Substitutions in a minibinder against a bacterial winged helix DNA-binding protein

The starting design was a 63-residue, three-helix minibinder set against a bacterial winged helix DNA-binding protein. All structures and outcomes described here were computed, and remain plausible predictions untested by experiment.

Target sequence: MMTDLIYNHVERLGELLRVDARQCGAEFGLLPVQLEALHYLSICNRYSDTPMAVSEYLGQTKGTVSQTLKVLEKKALLQKVADTADKRVTHLRVTEAGQQLLQQLIPSPMFVKACAHLSAAEQQHVSAALKLLLTGFLSANQMKSFGICRSCRHNRETEDGYFCNLLQQPLSAEDAELICKEHERQ

Starting binder: MSVVSIMYQAFRLLGKAYNPDADAADEAEAGGDDELANMTPAQLRQRRRYHALQRLQQLLDDQ

The two are predicted to dock like this:
């Protein structure tokens, strides 16, 4: 059955990439979940860059997140910055070293090399097929989303950029392309 | 984000959704938390699947 073949391909590729991610991260002393936390922090907006947001995004407990952030901070891959308005809020900023590390590891060198022999048209076909499968999974599960602020139902355009009606905060054009933990589909 | 980067993340997240238990050892090594000690294996599996699917939805919404 074609569904069984699709399942087997996804399972085998997922396993291959999981092992690859563990090996790549190990060269920098990072476990896969630690690398994923750093990556999230590099693509989230400045209102979703807190330890709580990391916990919600990764599905990890506060304790696990706290240990992950200690490792990343010790390796100088992120910095903690206190919120100017609420001292109980901690913002997490990816450093230049952290950005450079992510560029080396995501997508992994093995994955980039595997795709190098595909034409642009072949890459688009694979991407489109993955989008179809993703849409099916999400529809079957009726999931609440993390999403970019531009596509959020709370986002509105203003003369000077955007505004988030949930957070009551202005958003730049750059901010609107970043991931928000409070995202709701329009 | 490039097409290759999108494909990489899609495959990673689909793999997590299809086999939610595969990362359990790595998560424990990262500093596993007693807050989850009350969950059955089935509850932990569903929790992991839920979060993988949530991240997949975000990837789709960004496109």
């Amino acid at each position: 059955m074609m569904t069984d073949l699709i399942y087997n391909h996804v399972e085998r590729l997922g396993e291959l990439l999981r092992v690859d991610a563990r090996q790549c991260g190990a060269e920098f002393g990072l476990l896969p979940v630690q690398l994923e936390a750093l990556h999230y922090l590099s693509i989230c907006n400045r209102y979703s860059d807190t330890p709580m947001a990391v916990s919600e995004y990764l599905g990890q407990t506060k304790g696990t997140v706290s240990q992950t952030l200690k490792v990343l901070e010790k390796k100088a891959l992120l910095q903690k910055v206190a919120d100017t308005a609420d001292k109980r809020v901690t913002h997490l900023r990816v450093t230049e070293a952290g950005q450079q590390l992510l560029q080396q590891l995501i997508p992994s060198p093995m994955f980039v090399k595997a795709c190098a022999h595909l034409s642009a048209a072949e890459q688009q076909h694979v991407s489109a097929a993955l989008k179809l499968l993703l849409t099916g999974f999400l529809s079957a599960n009726q999931m609440k989303s993390f999403g970019i602020c531009r596509s959020c139902r709370h986002n509105r355009e203003t003369e000077d950029g955007y505004f988030c009606n949930l957070l009551q905060q202005p958003l730049s054009a750059e901010d609107a392309e970043l991931i928000c933990k409070e995202h709701e589909r329009q | 984000m490039s097409v290759v980067s999108i494909m990489y993340q899609a495959f990673r997240l689909l793999g997590k959704a299809y086999n939610p238990d595969a990362d359990a050892a790595d998560e424990a090594e990262a500093g596993g938390d007693d807050e989850l000690a009350n969950m059955t294996p089935a509850q932990l599996r569903q929790r992991r699947r839920y979060h993988a699917l949530q991240r997949l939805q975000q990837l789709l919404d960004d496109q």

The binder's first helix laid Met7, Tyr8, Phe11 and Leu14 along a hydrophobic surface that included target Leu17, Phe111, Leu130 and Leu134. Its acidic second helix faced target Arg22, while the third ran past target Leu138 to the loop bearing Met143 and Ile148. Binder Arg12, Lys16 and Arg55 converged on target Glu36 in salt bridges.

Mutant 1. According to the prediction, the I6F and Q58A mutant bound far better than the starting design. Binder Ile6 had no stable partner, whereas the larger Phe6 reached target Ser127 and Lys131. Ala58 gave up the glutamine's contacts with target Phe146, Gly147 and Ile179. The ring's added surface may have outweighed that loss, though neither substitution was tested alone. This mutant became the current lead.

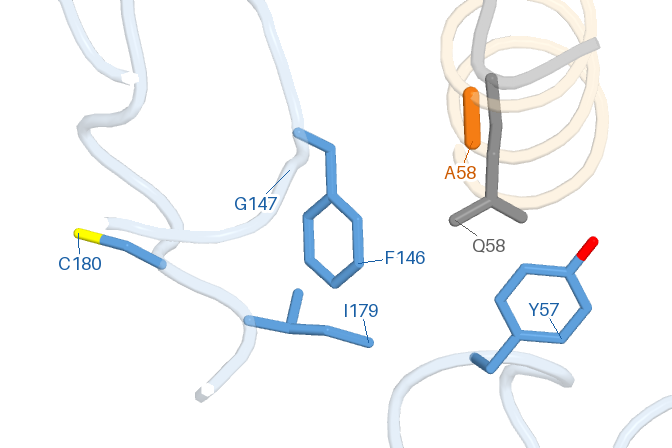
Q58A beside target Phe146, Gly147 and Ile179, with the old side chain gray, the new one orange and target residues blue. Only one of the repeated predictions is pictured each time, with dashes for its possible hydrogen bonds; some don't hold up in repeat predictions, and the text doesn't count them.

Mutant 2. The thing to know about A17T with Y50F is that the pair greatly weakened the predicted interaction. Binder Ala17 had made no consistent contact, and Tyr50 had rested against target Met143. The mutant could not be placed reliably on the target, so contacts offered no explanation.

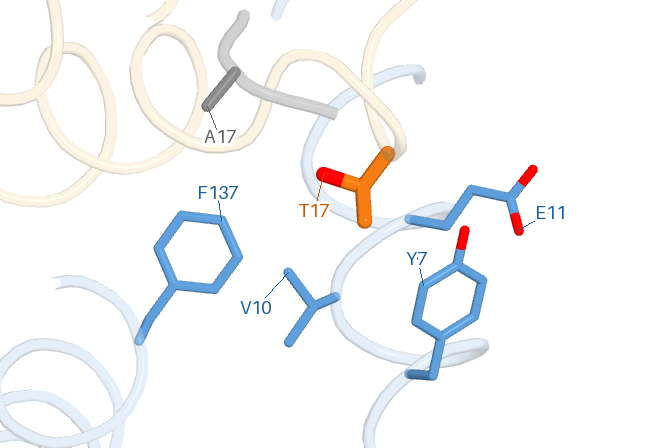
A17T, overlaid on the earlier design's pose, near target Tyr7, Val10, Glu11 and Phe137.

Mutant 3. Here V3H and D26W lowered predicted binding. Binder His3 kept the valine's contact with target Gln123, adding Gln124 and a hydrogen bond to Ser127. Trp26 lay against target Arg18, Arg22 and Pro32 but lacked the aspartate's salt bridge to Arg22. Bulk may have been a poor exchange for charge at this basic patch.

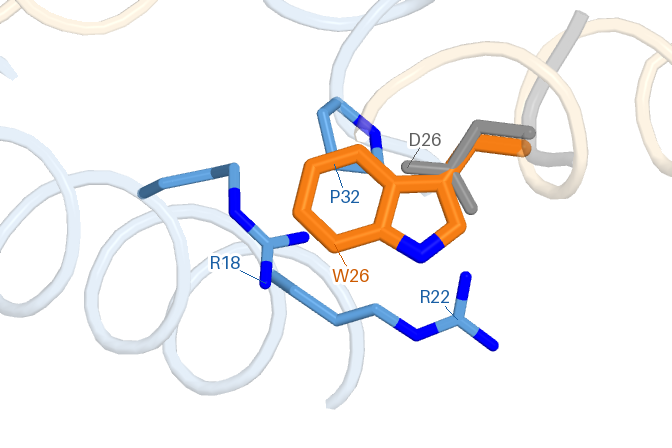
D26W with target Arg18, Arg22 and Pro32.

Mutant 4. The binder carrying A30T and R55K was predicted to underperform the current lead by a wide margin. Thr30 settled against target Thr64, which alanine had only grazed. Lys55 retained the arginine's partners, target Glu36 and Tyr57, and added Leu58, but binder Arg12 lost its own bridge to Glu36. That charged cluster may depend on side-chain geometry as well as charge.

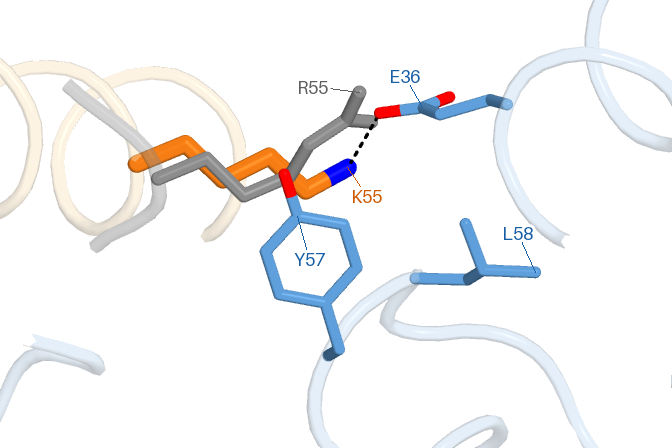
R55K with target Glu36, Tyr57 and Leu58.

Mutant 5. Given V3Y and E27D, the mutant was expected to bind about as well as the current lead. Binder Tyr3 extended beyond target Gln123 to Gln124 and Ser127, while the shorter Asp27 lost the glutamate's hydrogen bond to target Gln60. The effects may have cancelled, or both been small. Neither substitution was kept.

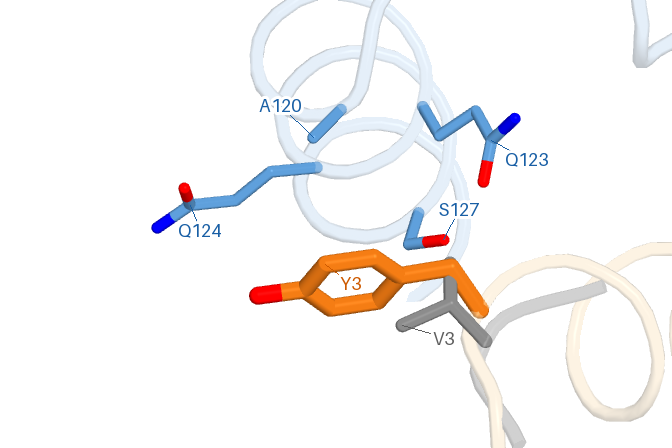
V3Y with target Gln123, Gln124 and Ser127.

Mutant 6. The modelled grip of the F6Y and R55M mutant loosened sharply. Binder Tyr6 stayed on target Ser127 but exchanged Lys131 for Leu134. Met55 still touched target Tyr57 but, being neutral, could not replace the arginine's salt bridge to Glu36. That loss was a plausible cause, although the new hydroxyl at position 6 may also have mattered.

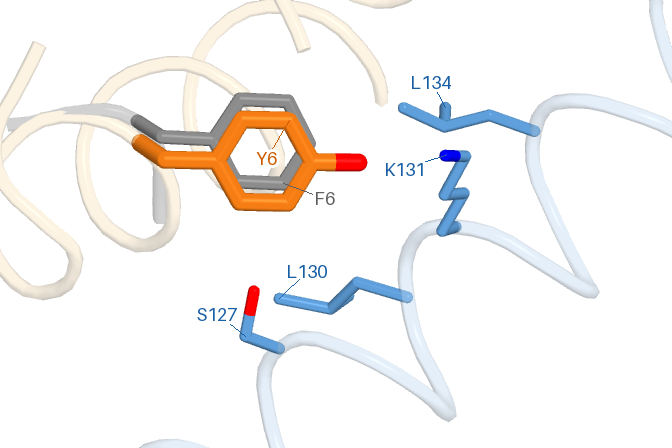
F6Y with target Ser127, Leu130, Lys131 and Leu134.

Mutant 7. By the prediction, the E35S and Q57S mutant bound much as the current lead did, and it was not carried forward. Binder Ser35 largely withdrew from target Thr61. Ser57 preserved the glutamine's contact with target Leu138 and hydrogen-bonded to Ser145 and Arg185, suggesting that a small polar residue could serve there.

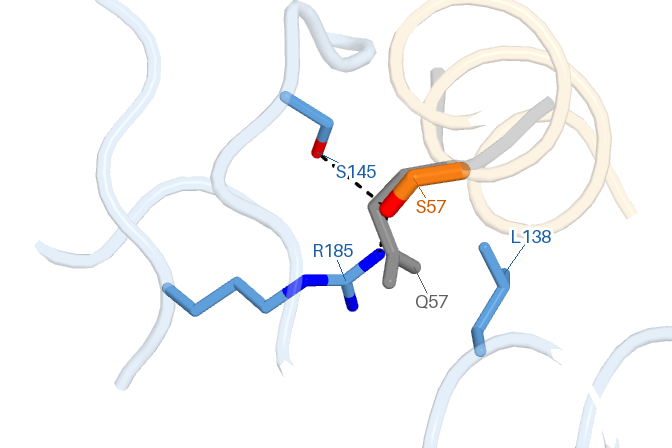
Q57S with target Leu138, Ser145 and Arg185.

Mutant 8. The main point about V3H with G31K is that the computed interaction became far weaker. Binder His3 again added target Gln124 and Ser127. Gly31 had brushed target Thr64, but Lys31 found no lasting partner, and binder Asp26 lost its bridge to target Arg22. Since V3H had fared less badly alongside D26W, replacing the flexible loop glycine may have disturbed the neighbouring helix.

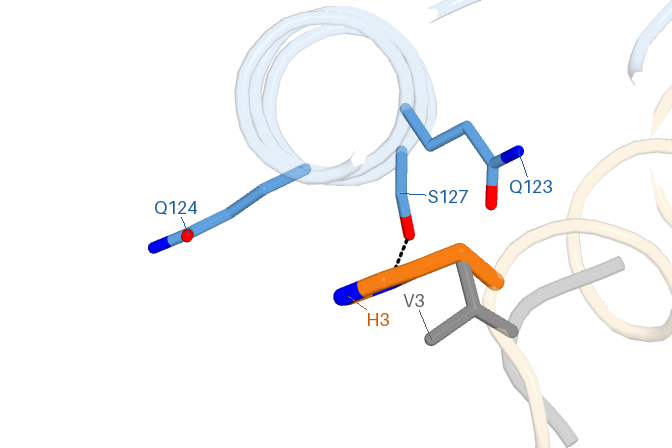
V3H with target Gln123, Gln124 and Ser127.

Mutant 9. Here R12E and K16Q cut predicted binding severely. Both original binder residues had formed salt bridges with target Glu36, and Arg12 had also touched Leu17. No dependable arrangement emerged for the mutant, but removing both positive charges and putting an acid near Glu36 probably turned attraction into repulsion.

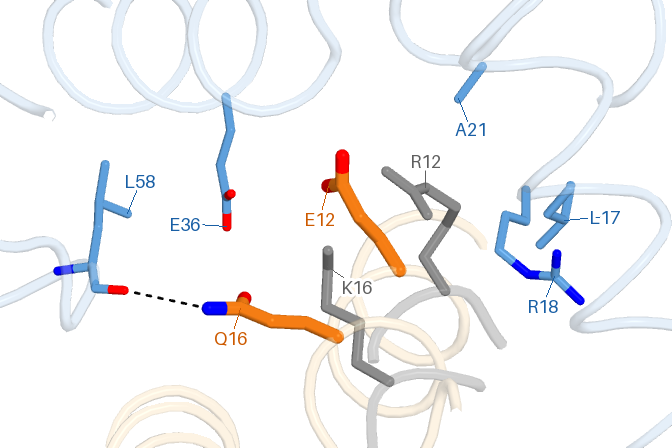
R12E and K16Q with target Leu17, Arg18 and Glu36.

Mutant 10. Carrying A10M and Q63S, the binder underperformed the current lead in predicted binding. Met10 pressed against target Leu130 and Leu134, which alanine had scarcely reached, but binder Leu14 lost its hold on target Val10 and Leu134. Ser63 stayed beside target Lys131 without the glutamine's hydrogen bond. Either crowding by methionine or the missing bond could have been responsible.

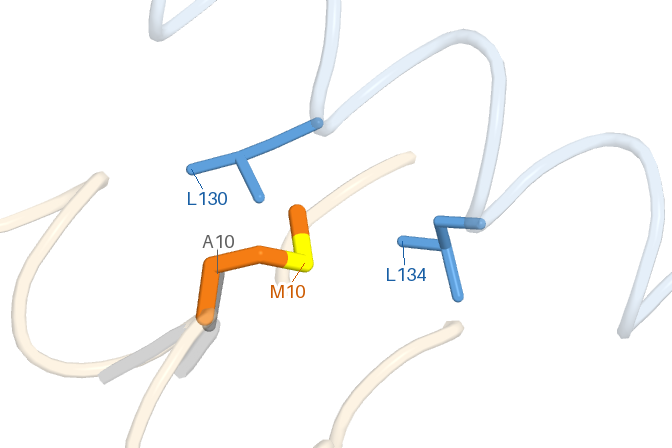
A10M with target Leu130 and Leu134.

Mutant 11. Given L14G and A17L, binding was expected to fall far short of the current lead's. Binder Leu14 had nestled against target Val10 and Leu134, while Ala17 had no regular partner. The mutant's placement was too uncertain to read contacts from, but glycine would remove hydrophobic surface and could destabilize the first helix.

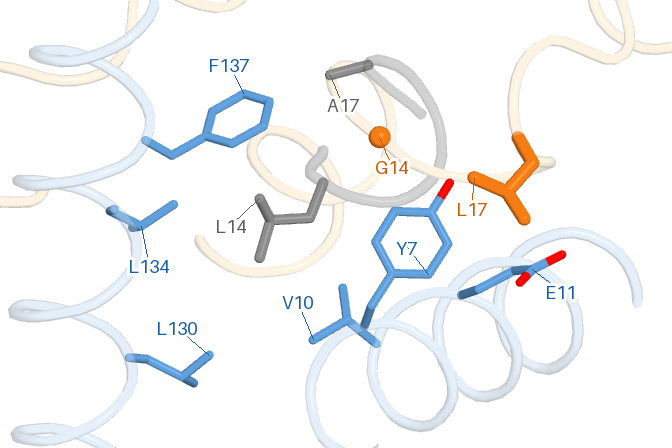
L14G and A17L, overlaid on the earlier design's pose, near target Val10, Leu134 and Phe137.

Mutant 12. With Y8W and Q63G, the predicted grip loosened. Binder Trp8 kept target Leu17, Ile106, Pro107 and Phe111 but lost the tyrosine's contact with Ser108. Gly63 hydrogen-bonded to target Lys131 through its backbone, without the glutamine's packing. A poorer fit for the larger ring, or a floppier terminus, might account for the decline.

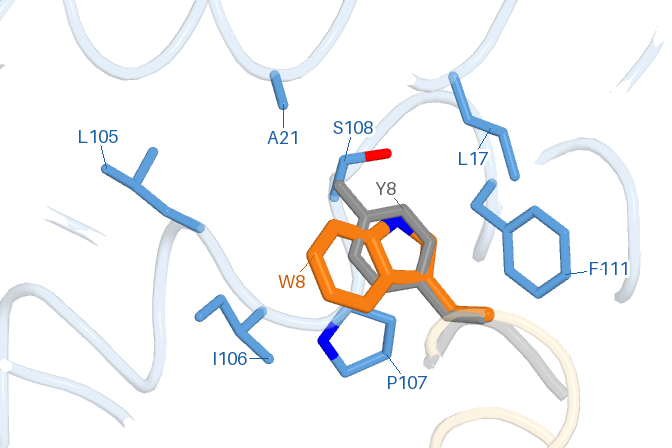
Y8W with target Leu17, Ile106, Pro107, Ser108 and Phe111.

Mutant 13. According to the prediction, the F11I and Y18I mutant bound better than the current lead, and it took over that role. Binder Ile11 retained the phenylalanine's partners, target Leu13, Leu17, Phe111 and Leu130. Ile18 kept target Tyr7 and Glu11 and added Val10 and Phe137. Binder Phe6 and Leu14 also gained hydrophobic contacts, so the smaller side chains perhaps let the helix seat more snugly.

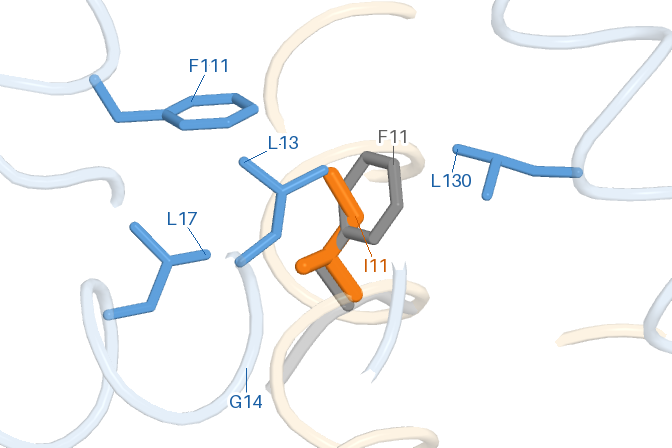
F11I with target Leu13, Leu17, Phe111 and Leu130.

Mutant 14. The thing to note about F6Q with D26Y is that the pair greatly weakened the modelled interaction. Binder Gln6 merely skimmed target Ser127, abandoning the ring's contacts with Lys131 and Leu134. Tyr26 remained against target Arg18 and Arg22 but lost the aspartate's salt bridges to both. Lost packing and lost charge pairing probably each contributed.

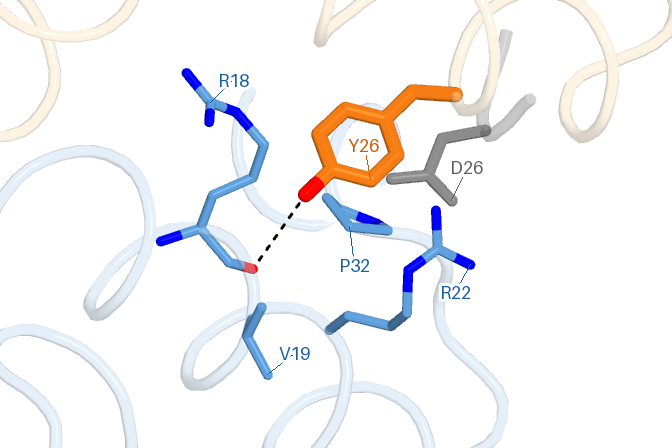
D26Y with target Arg18, Arg22 and Pro32.

Mutant 15. Here A17L and D62R raised predicted binding, and both were kept. Binder Leu17 reached target Phe137, as alanine had not. Arg62 gave up the aspartate's hydrogen bond to the backbone of target Ile148 but lay along Ile43, Ile148 and Ile179, presumably using its long aliphatic stem. In hindsight, L14G was the likelier liability in mutant 11, although the backgrounds differed.

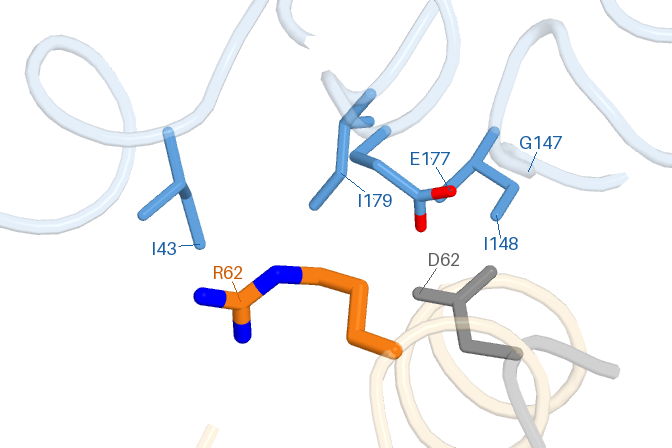
D62R with target Ile43, Ile148 and Ile179.

Mutant 15 was the best design overall, predicted to bind far better than the start and with a confidently modelled interface. It carried I6F, F11I, A17L, Y18I, Q58A and D62R.

Final binder: MSVVSFMYQAIRLLGKLINPDADAADEAEAGGDDELANMTPAQLRQRRRYHALQRLQALLDRQ

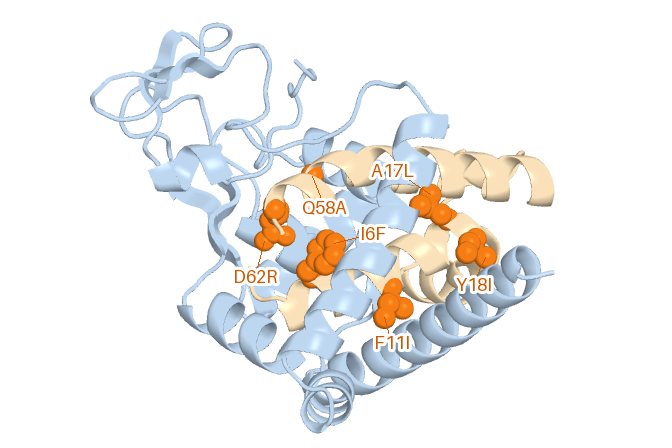
The whole final complex, with the target pale blue, the binder pale orange and side chains that differ from the start as orange spheres.

Because the substitutions came in pairs, preferences at single positions remain inferences. The predictions favored a hydrophobic face on the binder's first helix: phenylalanine at 6, isoleucine at 11 and 18, and leucine at 14 and 17, alongside the retained Met7 and Tyr8. They also favored matched charges, with binder Arg12, Lys16 and Arg55 around target Glu36, and binder Asp26 against target Arg18 and Arg22. On the third helix, a small residue at 58 and a long one at 62 suited the surface around target Ile148 and Ile179.

Binder positions 3, 27, 35 and 57 appeared to allow some variation. The predictions disfavored designs that altered the basic cluster, even by lysine at 55, or put an aromatic ring at 26, glutamine at 6, glycine at 14 or lysine at 31. Extra bulk at 8 or 10 also accompanied weaker predicted binding, so added contact looked most useful where it left the salt bridges and neighbouring hydrophobic packing intact.